The target is an SCP domain-containing protein from Nocardioides: MTKIFRLVACTVLGLALGMAGSPSEAAVVAPSGVTRSVVSVQDVVPTRLLIQRLLEDRVLALTNVERRKHGCPTLRANTYLRKSARGHTVTMAAHDLMSHQLPGEPYFSRRITRAGYRGWSSVAENVARGFSGPSSVVRAWMNSPSHRRNILNCRYRDLGVGVALDGGQLWWTQNFGRR

The starting binder is a nanobody, numbered sequentially along its chain: QVQLQESGGGLVQAGGSLTLSCAVSGLTLSTYVMGWFRQAPGKEREFVAAIIWSDGIKYYTDSVKGRFTISRDNAKNTVFLQMNSLKPEDTAVYYCAAIRLKDVFDSGEDTWKFYWGQGTQVTVSS

Modelled complex:
Amino acid sequence: MTKIFRLVACTVLGLALGMAGSPSEAAVVAPSGVTRSVVSVQDVVPTRLLIQRLLEDRVLALTNVERRKHGCPTLRANTYLRKSARGHTVTMAAHDLMSHQLPGEPYFSRRITRAGYRGWSSVAENVARGFSGPSSVVRAWMNSPSHRRNILNCRYRDLGVGVALDGGQLWWTQNFGRR
Amino acid sequence: QVQLQESGGGLVQAGGSLTLSCAVSGLTLSTYVMGWFRQAPGKEREFVAAIIWSDGIKYYTDSVKGRFTISRDNAKNTVFLQMNSLKPEDTAVYYCAAIRLKDVFDSGEDTWKFYWGQGTQVTVSS
């Protein structure tokens, strides 16, 4: 069974401590033909914050599994990168549009800096939509060369994950960083 | 038969404390996340605190951090919410809830299925 993906990726790499950074971005779309037409609003609305945090923490854990397999240092959860990733994820979901920069939004490296992650030498972003859980989204990113490159870049030390539910599908953002 | 039974609610003055308990039967809690949610009059039910049973990792909504503590007693299959420095805006019906961690991570097309208790009223007066 062949699945069709829409991917957007960009990488920015900083070369020195305290220098202006190198953003990297990539995106993955879940295959068409899976309809999440009914998510009970009552069941989801009160539980949204808990589910968001559980899913975000699991994505970080699974990302670190892949990094350990490939000899990279594990990533630390970073509050500012999570704030940046969450904000972008909400914006993508609200516009029903997957992109590293939506209209009226700063470029992702500036969003990261505005969220409080400053003095970075390198940052990157992966995005996705429509995957139902952390295992499926991390697997999809690892099966995409540009997204895998961001996950397996051993220079990163920090990660923030953002998750949002809209219209019965999940939206996902990873923001990577090195200071 | 799954049952979640809350207790410990009541009337308390602002600045006071209460401990809520939720006794659980019919679940193998080691695969679950246990949580507390609340619903104030005229508002939607909202997340308060949760604990992953197996490893004890805890989550709190921002408005209760530093005031509320979630904990568990494995021997009694009971989850607790210690509520300190209570404010009038904490007035709500408090619900115990449970979801299997696998269902959060692997739901496919399914909705996330929470088990809910009946609720216990907490009233904070000025």
């Amino acid at each position: 069974m062949t699945k069709i993906f829409r991917l957007v990726a960009c990488t920015v790499l900083g070369l020195a401590l305290g220098m202006a950074g190198s953003p990297s971005e990539a995106a993955v779309v879940a295959p068409s033909g899976v309809t999440r037409s009914v998510v009970s609003v009552q069941d989801v609305v009160p539980t949204r914050l808990l589910i968001q945090r559980l899913l975000e923490d699991r994505v970080l854990a699974l990302t670190n599994v892949e990094r350990r397999k490939h000899g990279c240092p594990t990533l630390r959860a970073n509050t500012y990168l999570r704030k940046s990733a969450r904000g972008h994820t909400v914006t993508m979901a609200a516009h029903d549009l997957m992109s590293h920069q939506l209209p009226g939004e700063p470029y992702f490296s500036r969003r990261i800096t505005r969220a409080g992650y400053r003095g970075w030498s390198s940052v990157a972003e992966n995005v996705a939509r429509g995957f139902s859980g952390p295992s499926s989204v991390v697997r999809a990113w690892m099966n995409s060369p540009s997204h895998r490159r961001n996950i397996l870049n051993c220079r990163y030390r920090d990660l923030g994950v953002g998750v949002a539910l809209d219209g019965g599908q999940l939206w996902w953002t990873q923001n990577f960083g090195r200071r | 038969q799954v049952q979640l039974q809350e207790s410990g609610g009541g009337l308390v003055q602002a600045g006071g404390s209460l401990t809520l308990s939720c006794a659980v039967s019919g679940l193998t809690l080691s695969t679950y996340v246990m949580g507390w949610f609340r619903q104030a009059p005229g508002k939607e039910r909202e997340f308060v605190a949760a604990i992953i049973w197996s490893d004890g990792i805890k989550y709190y909504t921002d408005s209760v951090k530093g005031r509320f503590t979630i904990s568990r007693d494995n021997a009694k299959n009971t989850v607790f919410l210690q509520m300190n420095s209570l404010k009038p805006e904490d007035t709500a019906v408090y619900y115990c809830a449970a979801i299997r961690l696998k269902d959060v991570f692997d739901s496919g097309e399914d909705t996330w299925k929470f088990y809910w208790g009946q609720g216990t009223q907490v009233t904070v007066s000025s």

All structures here are computed, and each outcome reflects a predicted interface rather than a measured affinity.

## Mutant 1: A50I and E109R

The binder's A50, in CDR2, sits against target L50, while E109 in CDR3 has no steady partner. It seems from the prediction that the A50I/E109R mutant binds far less strongly than the parent sequence, so it is dropped.

No reliable pose emerges. Isoleucine may crowd a spot that alanine fits, but the charge reversal at 109 could also be responsible.

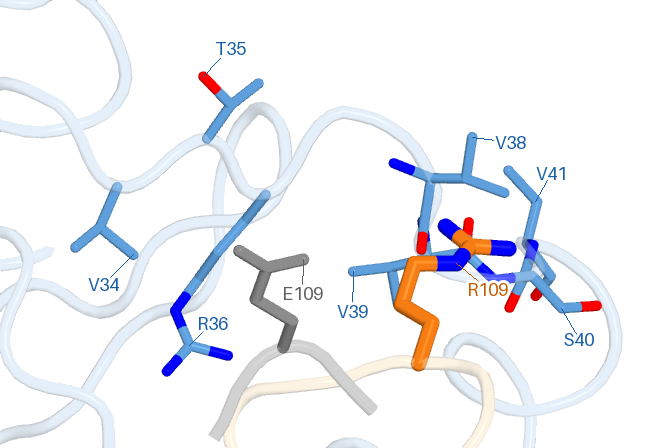
E109R laid onto the parent's pose near target residues V34 to V41, with the old side chain gray, the new one orange and the target blue. In every panel, a dashed line is a polar contact in that particular model; only those that persist from model to model count as bonds in the text.

## Mutant 2: I57R and F105Y

In CDR2, I57 makes no lasting contact; in CDR3, F105 lies against target L54, R58 and P134. The binder bearing I57R and F105Y is predicted to engage the target more tightly, and it becomes the parent sequence.

Y105 keeps L54 and R58 but leaves P134, and binder R57 just reaches target D57. Charge attraction could help, as could a more polar ring beside R58, though neither mutation can be credited alone.

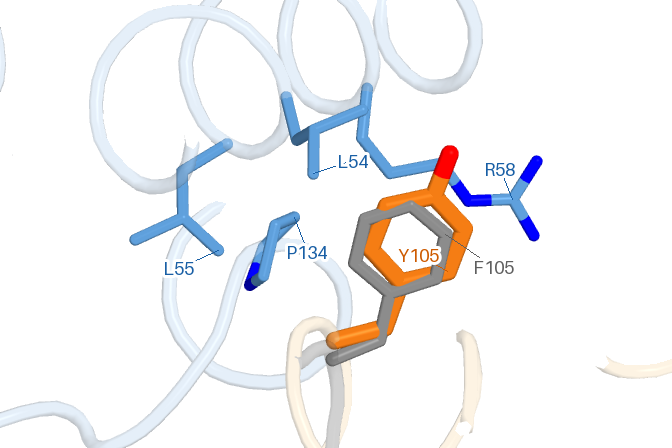
F105Y with target L54, L55, R58 and P134.

## Mutant 3: Y105V and S107F

Both mutations fall in CDR3, where Y105 rests on target L54 and R58 and S107 grazes target S132. Altered by Y105V and S107F, the binder has a looser predicted grip, and the parent stays.

V105 reaches only R58, and F107 still just grazes S132. Valine probably covers less of the helix than a ring does, although the phenylalanine may share the blame.

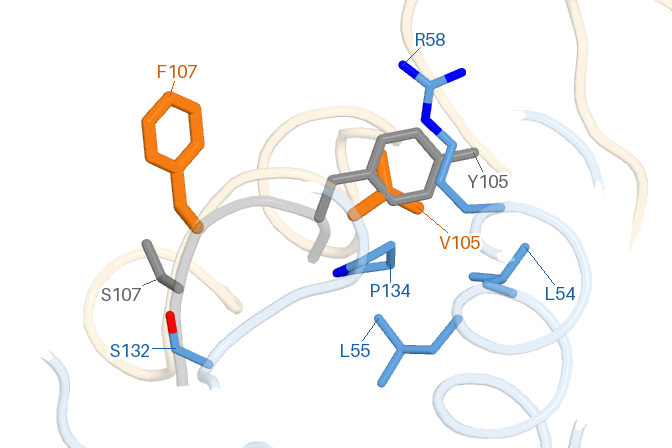
Y105V and S107F with target L54, L55, R58, S132 and P134.

## Mutant 4: Y105F and F114Q

This mutant removes the hydroxyl from Y105, next to target L54 and R58, and replaces CDR3's F114, which covers target T47, L50 and I51. With Y105F and F114Q, the predicted affinity falls sharply, so neither is kept.

F105 regains P134, but Q114 only skims D43 and T47. The pose shifts: binder V33 loses L54 and W112 loses L55 and L170, while Y59 picks up L50 and I99 picks up T47. The likelier culprit is polar glutamine over a largely hydrophobic patch, since the starting design accommodates F105.

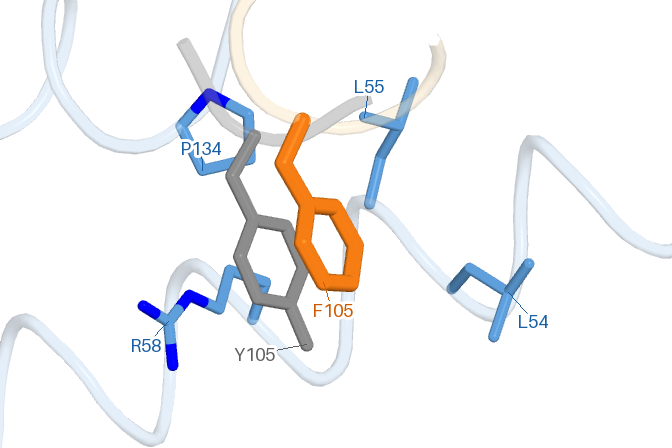
Y105F with target L54, L55, R58 and P134.

## Mutant 5: I52Y and Y59N

In CDR2, I52 touches target L54, and Y59 lies across target R53, L54 and D57, hydrogen bonding to D57. Judged against the parent sequence, the I52Y/Y59N mutant's predicted hold is much looser, and it is discarded.

The pose moves. Y52 keeps L54 and takes over the bond to D57, while N59 hardly reaches R53 and D57. Bonding to D57 is apparently not enough; losing the ring at 59, adding bulk at 52, or both may upset the fit.

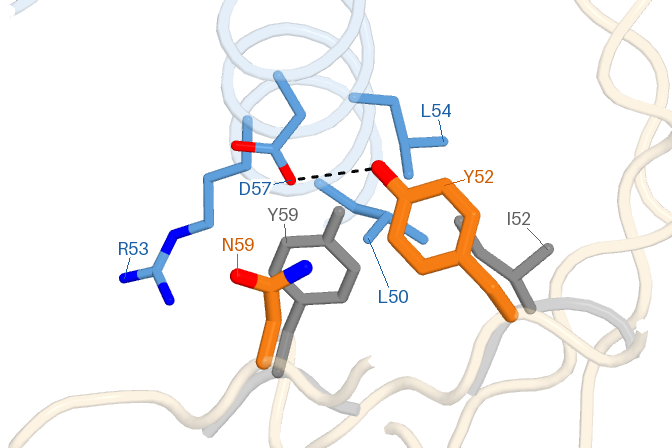
Y59N and I52Y with target L50, R53, L54 and D57.

## Mutant 6: Y59H and I99A

Here Y59, with its contacts to target R53, L54 and D57, changes along with CDR3's I99, which brushes target I51. With Y59H and I99A, the modelled complex seems more loosely bound, so the parent stands.

H59 retains R53 and the bond to D57 but loses L54, and A99 has no steady contact. Binder V104 also slips off I51 and L55. Binder R57 gains a salt bridge to target D57 and W112 reaches V44, but these seem not to offset the lost hydrophobic packing.

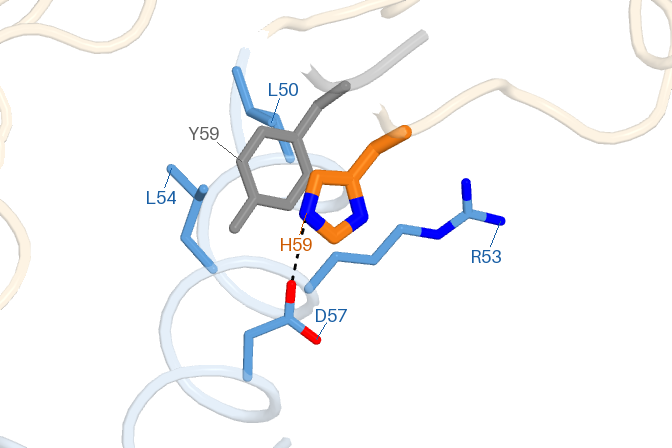
Y59H with target L50, R53, L54 and D57.

## Mutant 7: R57Y and F114T

Binder R57 lightly touches target D57, and F114 covers target T47, L50 and I51. The R57Y/F114T mutant appears in the model to bind far less strongly than the parent sequence and is set aside.

It has no dependable pose to inspect. As in mutant 4, a smaller polar residue at 114 accompanies a large loss, suggesting that the ring matters, though removing the charge at 57 may contribute.

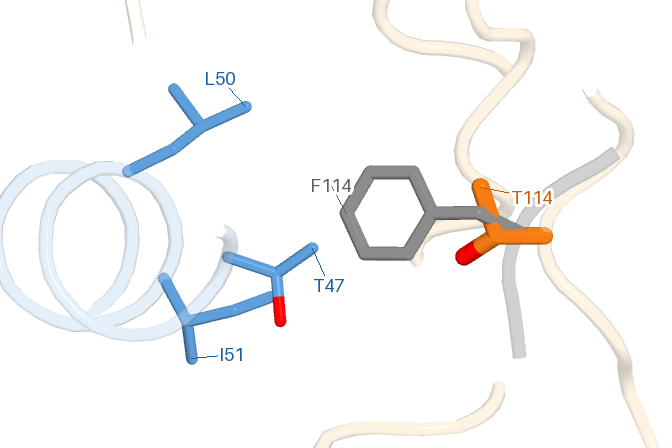
F114T laid onto the parent's pose, with target T47, L50 and I51.

## Mutant 8: E109P

In the current parent, CDR3's E109 leans on L165 in a target strand. The binder bearing E109P is expected to engage the target more tightly, and this mutation is carried forward.

P109 contacts both L165 and L170. Nearby, binder D106 gains a backbone hydrogen bond to target S132 and a hydrogen bond to S135, and G108 bonds to S132 backbone to backbone, although F114 loses L50. Proline plausibly suits the leucines better than a charged group, and its restricted backbone may hold the loop in a shape that allows these bonds.

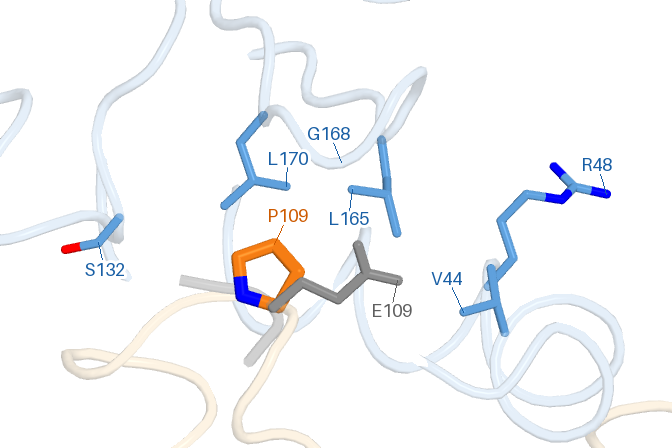
E109P with target residues including S132, L165, G168 and L170.

## Mutant 9: V104N

V104 in CDR3 nestles among I51, L54 and L55 on the target helix. Once altered by V104N, the binder has a drastically looser predicted grip, so valine stays.

The model finds no convincing pose, and this time a single mutation is responsible. Asparagine is close to valine in size, but its amide would likely give up water without finding hydrogen bond partners among these hydrocarbon side chains.

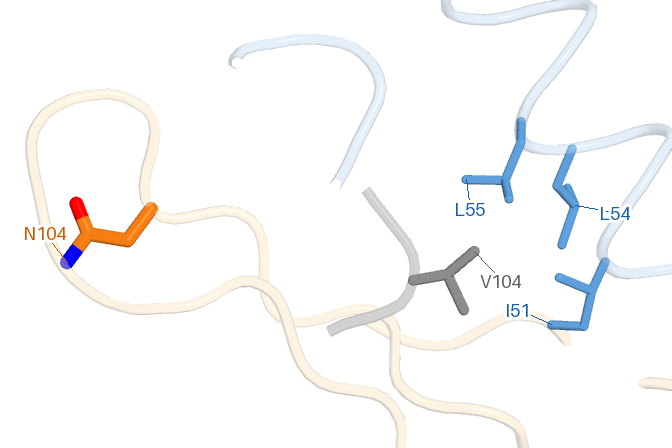
V104N laid onto the parent's pose, with target I51, L54 and L55.

## Mutant 10: Y105W

The binder's Y105 now rests only on target R58. With Y105W, the predicted affinity stays about where it was, and the parent keeps tyrosine.

W105 also lies against R58. Either ring can sit along an arginine, and the extra bulk finds no further partner.

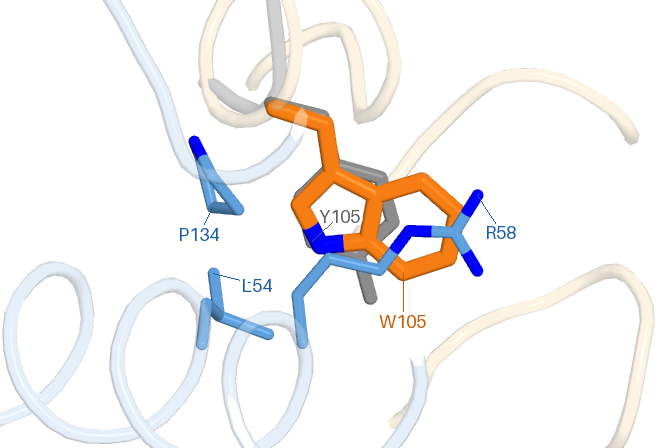
Y105W with target L54, R58 and P134.

## Mutant 11: G108N

G108 in CDR3 shares a backbone hydrogen bond with S132 in a target loop. Judged against the parent sequence, the G108N mutant's computed hold is looser, so glycine is retained.

N108 has no steady contact, binder D106 loses its bonds to S132 and S135, and W112 leaves L170. Binder Y105 and W116 gain L54 and P46, while binder K65 comes near the like-charged target R53. The loop probably needs a conformation or close approach that glycine allows more easily.

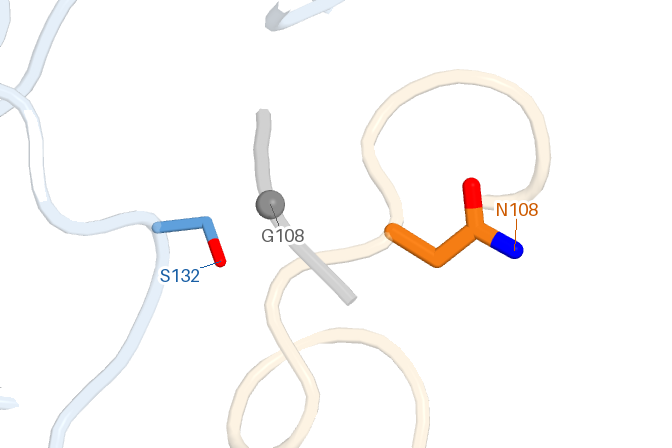
G108N with target S132.

## Mutant 12: S107E

Next door in CDR3, S107 only grazes target S132. With S107E, the modelled complex seems about as tightly bound, and the parent is unchanged.

E107 makes the same marginal contact. The side chain probably faces mostly solvent, where a charge costs little and earns little.

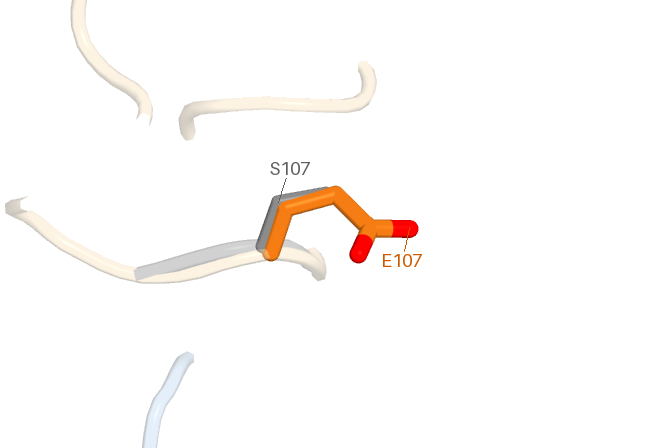
S107E, with no target residue close enough to be drawn.

## Mutant 13: V104F and P109K

In CDR3, V104 fits among target I51, L54 and L55, and P109 lies on target L165 and L170. The prediction suggests that the V104F/P109K mutant binds far less strongly than the parent sequence, so both are dropped.

In a shifted pose, F104 meets L54 and R58, and K109 has no steady partner. The backbone bonds from binder D106 and G108 to S132 disappear, while W112 gains V39 and W116 gains P46. Phenylalanine may be too large for valine's niche, and lysine may release the loop; their effects cannot be separated.

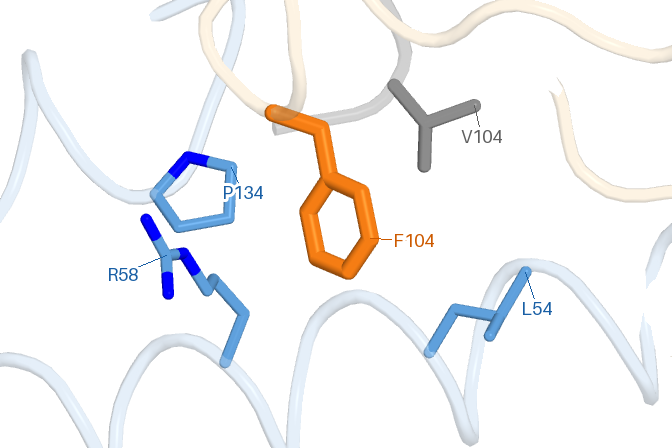
V104F with target L54, R58 and P134, the old binder laid onto the new pose.

## Mutant 14: Y105F and P109L

The binder's Y105 touches target R58, and P109 touches target L165 and L170. Bearing Y105F and P109L, the binder is predicted to engage less tightly, and the parent remains.

F105 contacts L54 and R58, L109 spreads over V39, L165, Q169 and L170, and binder W116 gains P46. Yet V104 loses L54, and the backbone bonds from D106 and G108 to S132 vanish. This hints that loop shape matters more than extra hydrophobic contact, although the missing hydroxyl at 105 may also count.

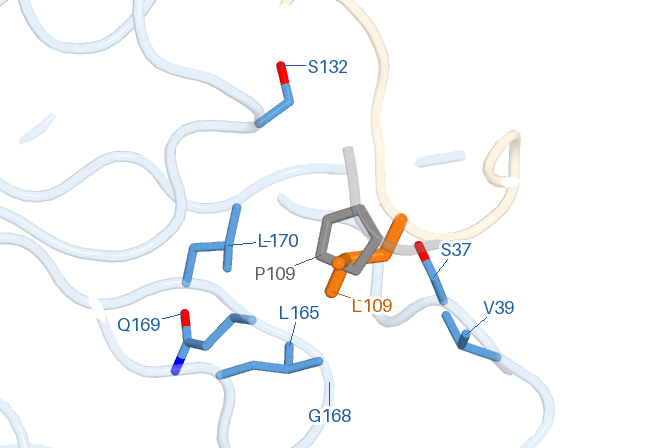
P109L with target residues including V39, S132, L165, Q169 and L170.

## Mutant 15: V33S and A50M

V33 in CDR1 touches target L54, and A50 in CDR2 touches target L50. When the binder is altered by V33S and A50M, its computed grip loosens greatly, so neither is adopted.

S33 loses L54, and M50 stays on L50 in a shifted pose. Binder Y60 and W116 lose their hydrogen bonds to target R53 and D43, and K65 approaches the like-charged R53, though Y105 gains L54. As in mutant 1, a larger residue at 50 may push the helix away, but the lost valine is also a candidate.

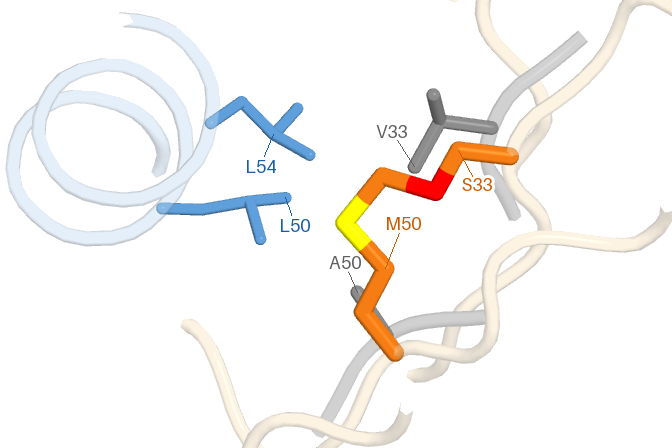
A50M and V33S with target L50 and L54.

## Mutant 16: D110F

D110 in CDR3 makes only glancing contact with S37 in a target strand. With D110F, the expected affinity is essentially unchanged, and the mutation is not kept.

F110 settles against S37, but a small polar serine probably offers a ring little hydrophobic surface to bury.

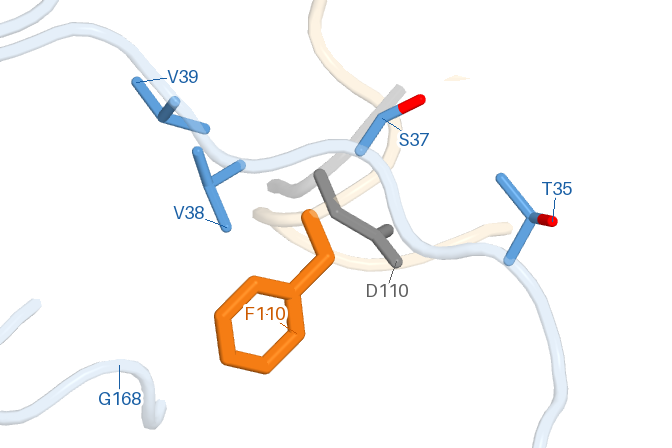
D110F with target T35, S37, V38, V39 and G168.

## Mutant 17: D110S

The same D110, at the edge of target S37, now becomes a small neutral residue. Judged against the parent sequence, the D110S mutant's predicted hold is neither firmer nor looser, so aspartate stays.

S110 has no steady contact. With aspartate, phenylalanine and serine all faring alike, this position seems to contribute little.

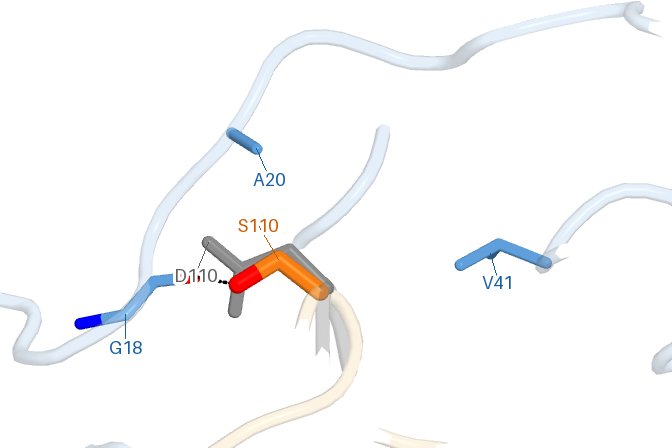
D110S with target G18, A20 and V41, the old binder laid onto the new pose.

## What the predictions favor

The best design is mutant 8, carrying I57R, F105Y and E109P. Its interface is confidently modelled, and it is predicted to bind far better than the starting nanobody: QVQLQESGGGLVQAGGSLTLSCAVSGLTLSTYVMGWFRQAPGKEREFVAAIIWSDGRKYYTDSVKGRFTISRDNAKNTVFLQMNSLKPEDTAVYYCAAIRLKDVYDSGPDTWKFYWGQGTQVTVSS

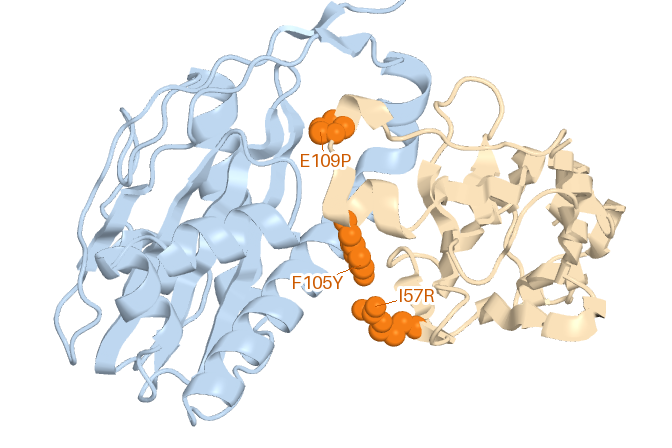
The final complex, with the target pale blue, the binder pale orange and the side chains that differ from the start as orange spheres.

The predictions favor close hydrophobic coverage of the target's helical face at P46, T47, L50, I51, L54 and L55. The binder supplies a compact nonpolar V104, aromatic W112 and F114, and V33, A50 and I52, supported by framework F37, R45, F47 and W116.

Along the charged edge, the favored design lays Y59 across target R53, L54 and D57 and puts tyrosine or tryptophan at 105 against R58. Binder Y60 and D62 hold R53 through a backbone hydrogen bond and a salt bridge, and arginine at 57 may help near target D57.

In CDR3, the models favor G108 and P109, with the proline on target L165 and L170 and the loop hydrogen bonded to S132 and S135. Positions 107 and 110 tolerate the single mutations tried but gain nothing.

The clearest things to avoid are a polar residue at 104 and replacing G108. Paired mutations also warn, less conclusively, against bulk at 50 or 104, smaller residues at 59, a polar residue at 114, and giving up P109, even for a side chain that touches more of the target.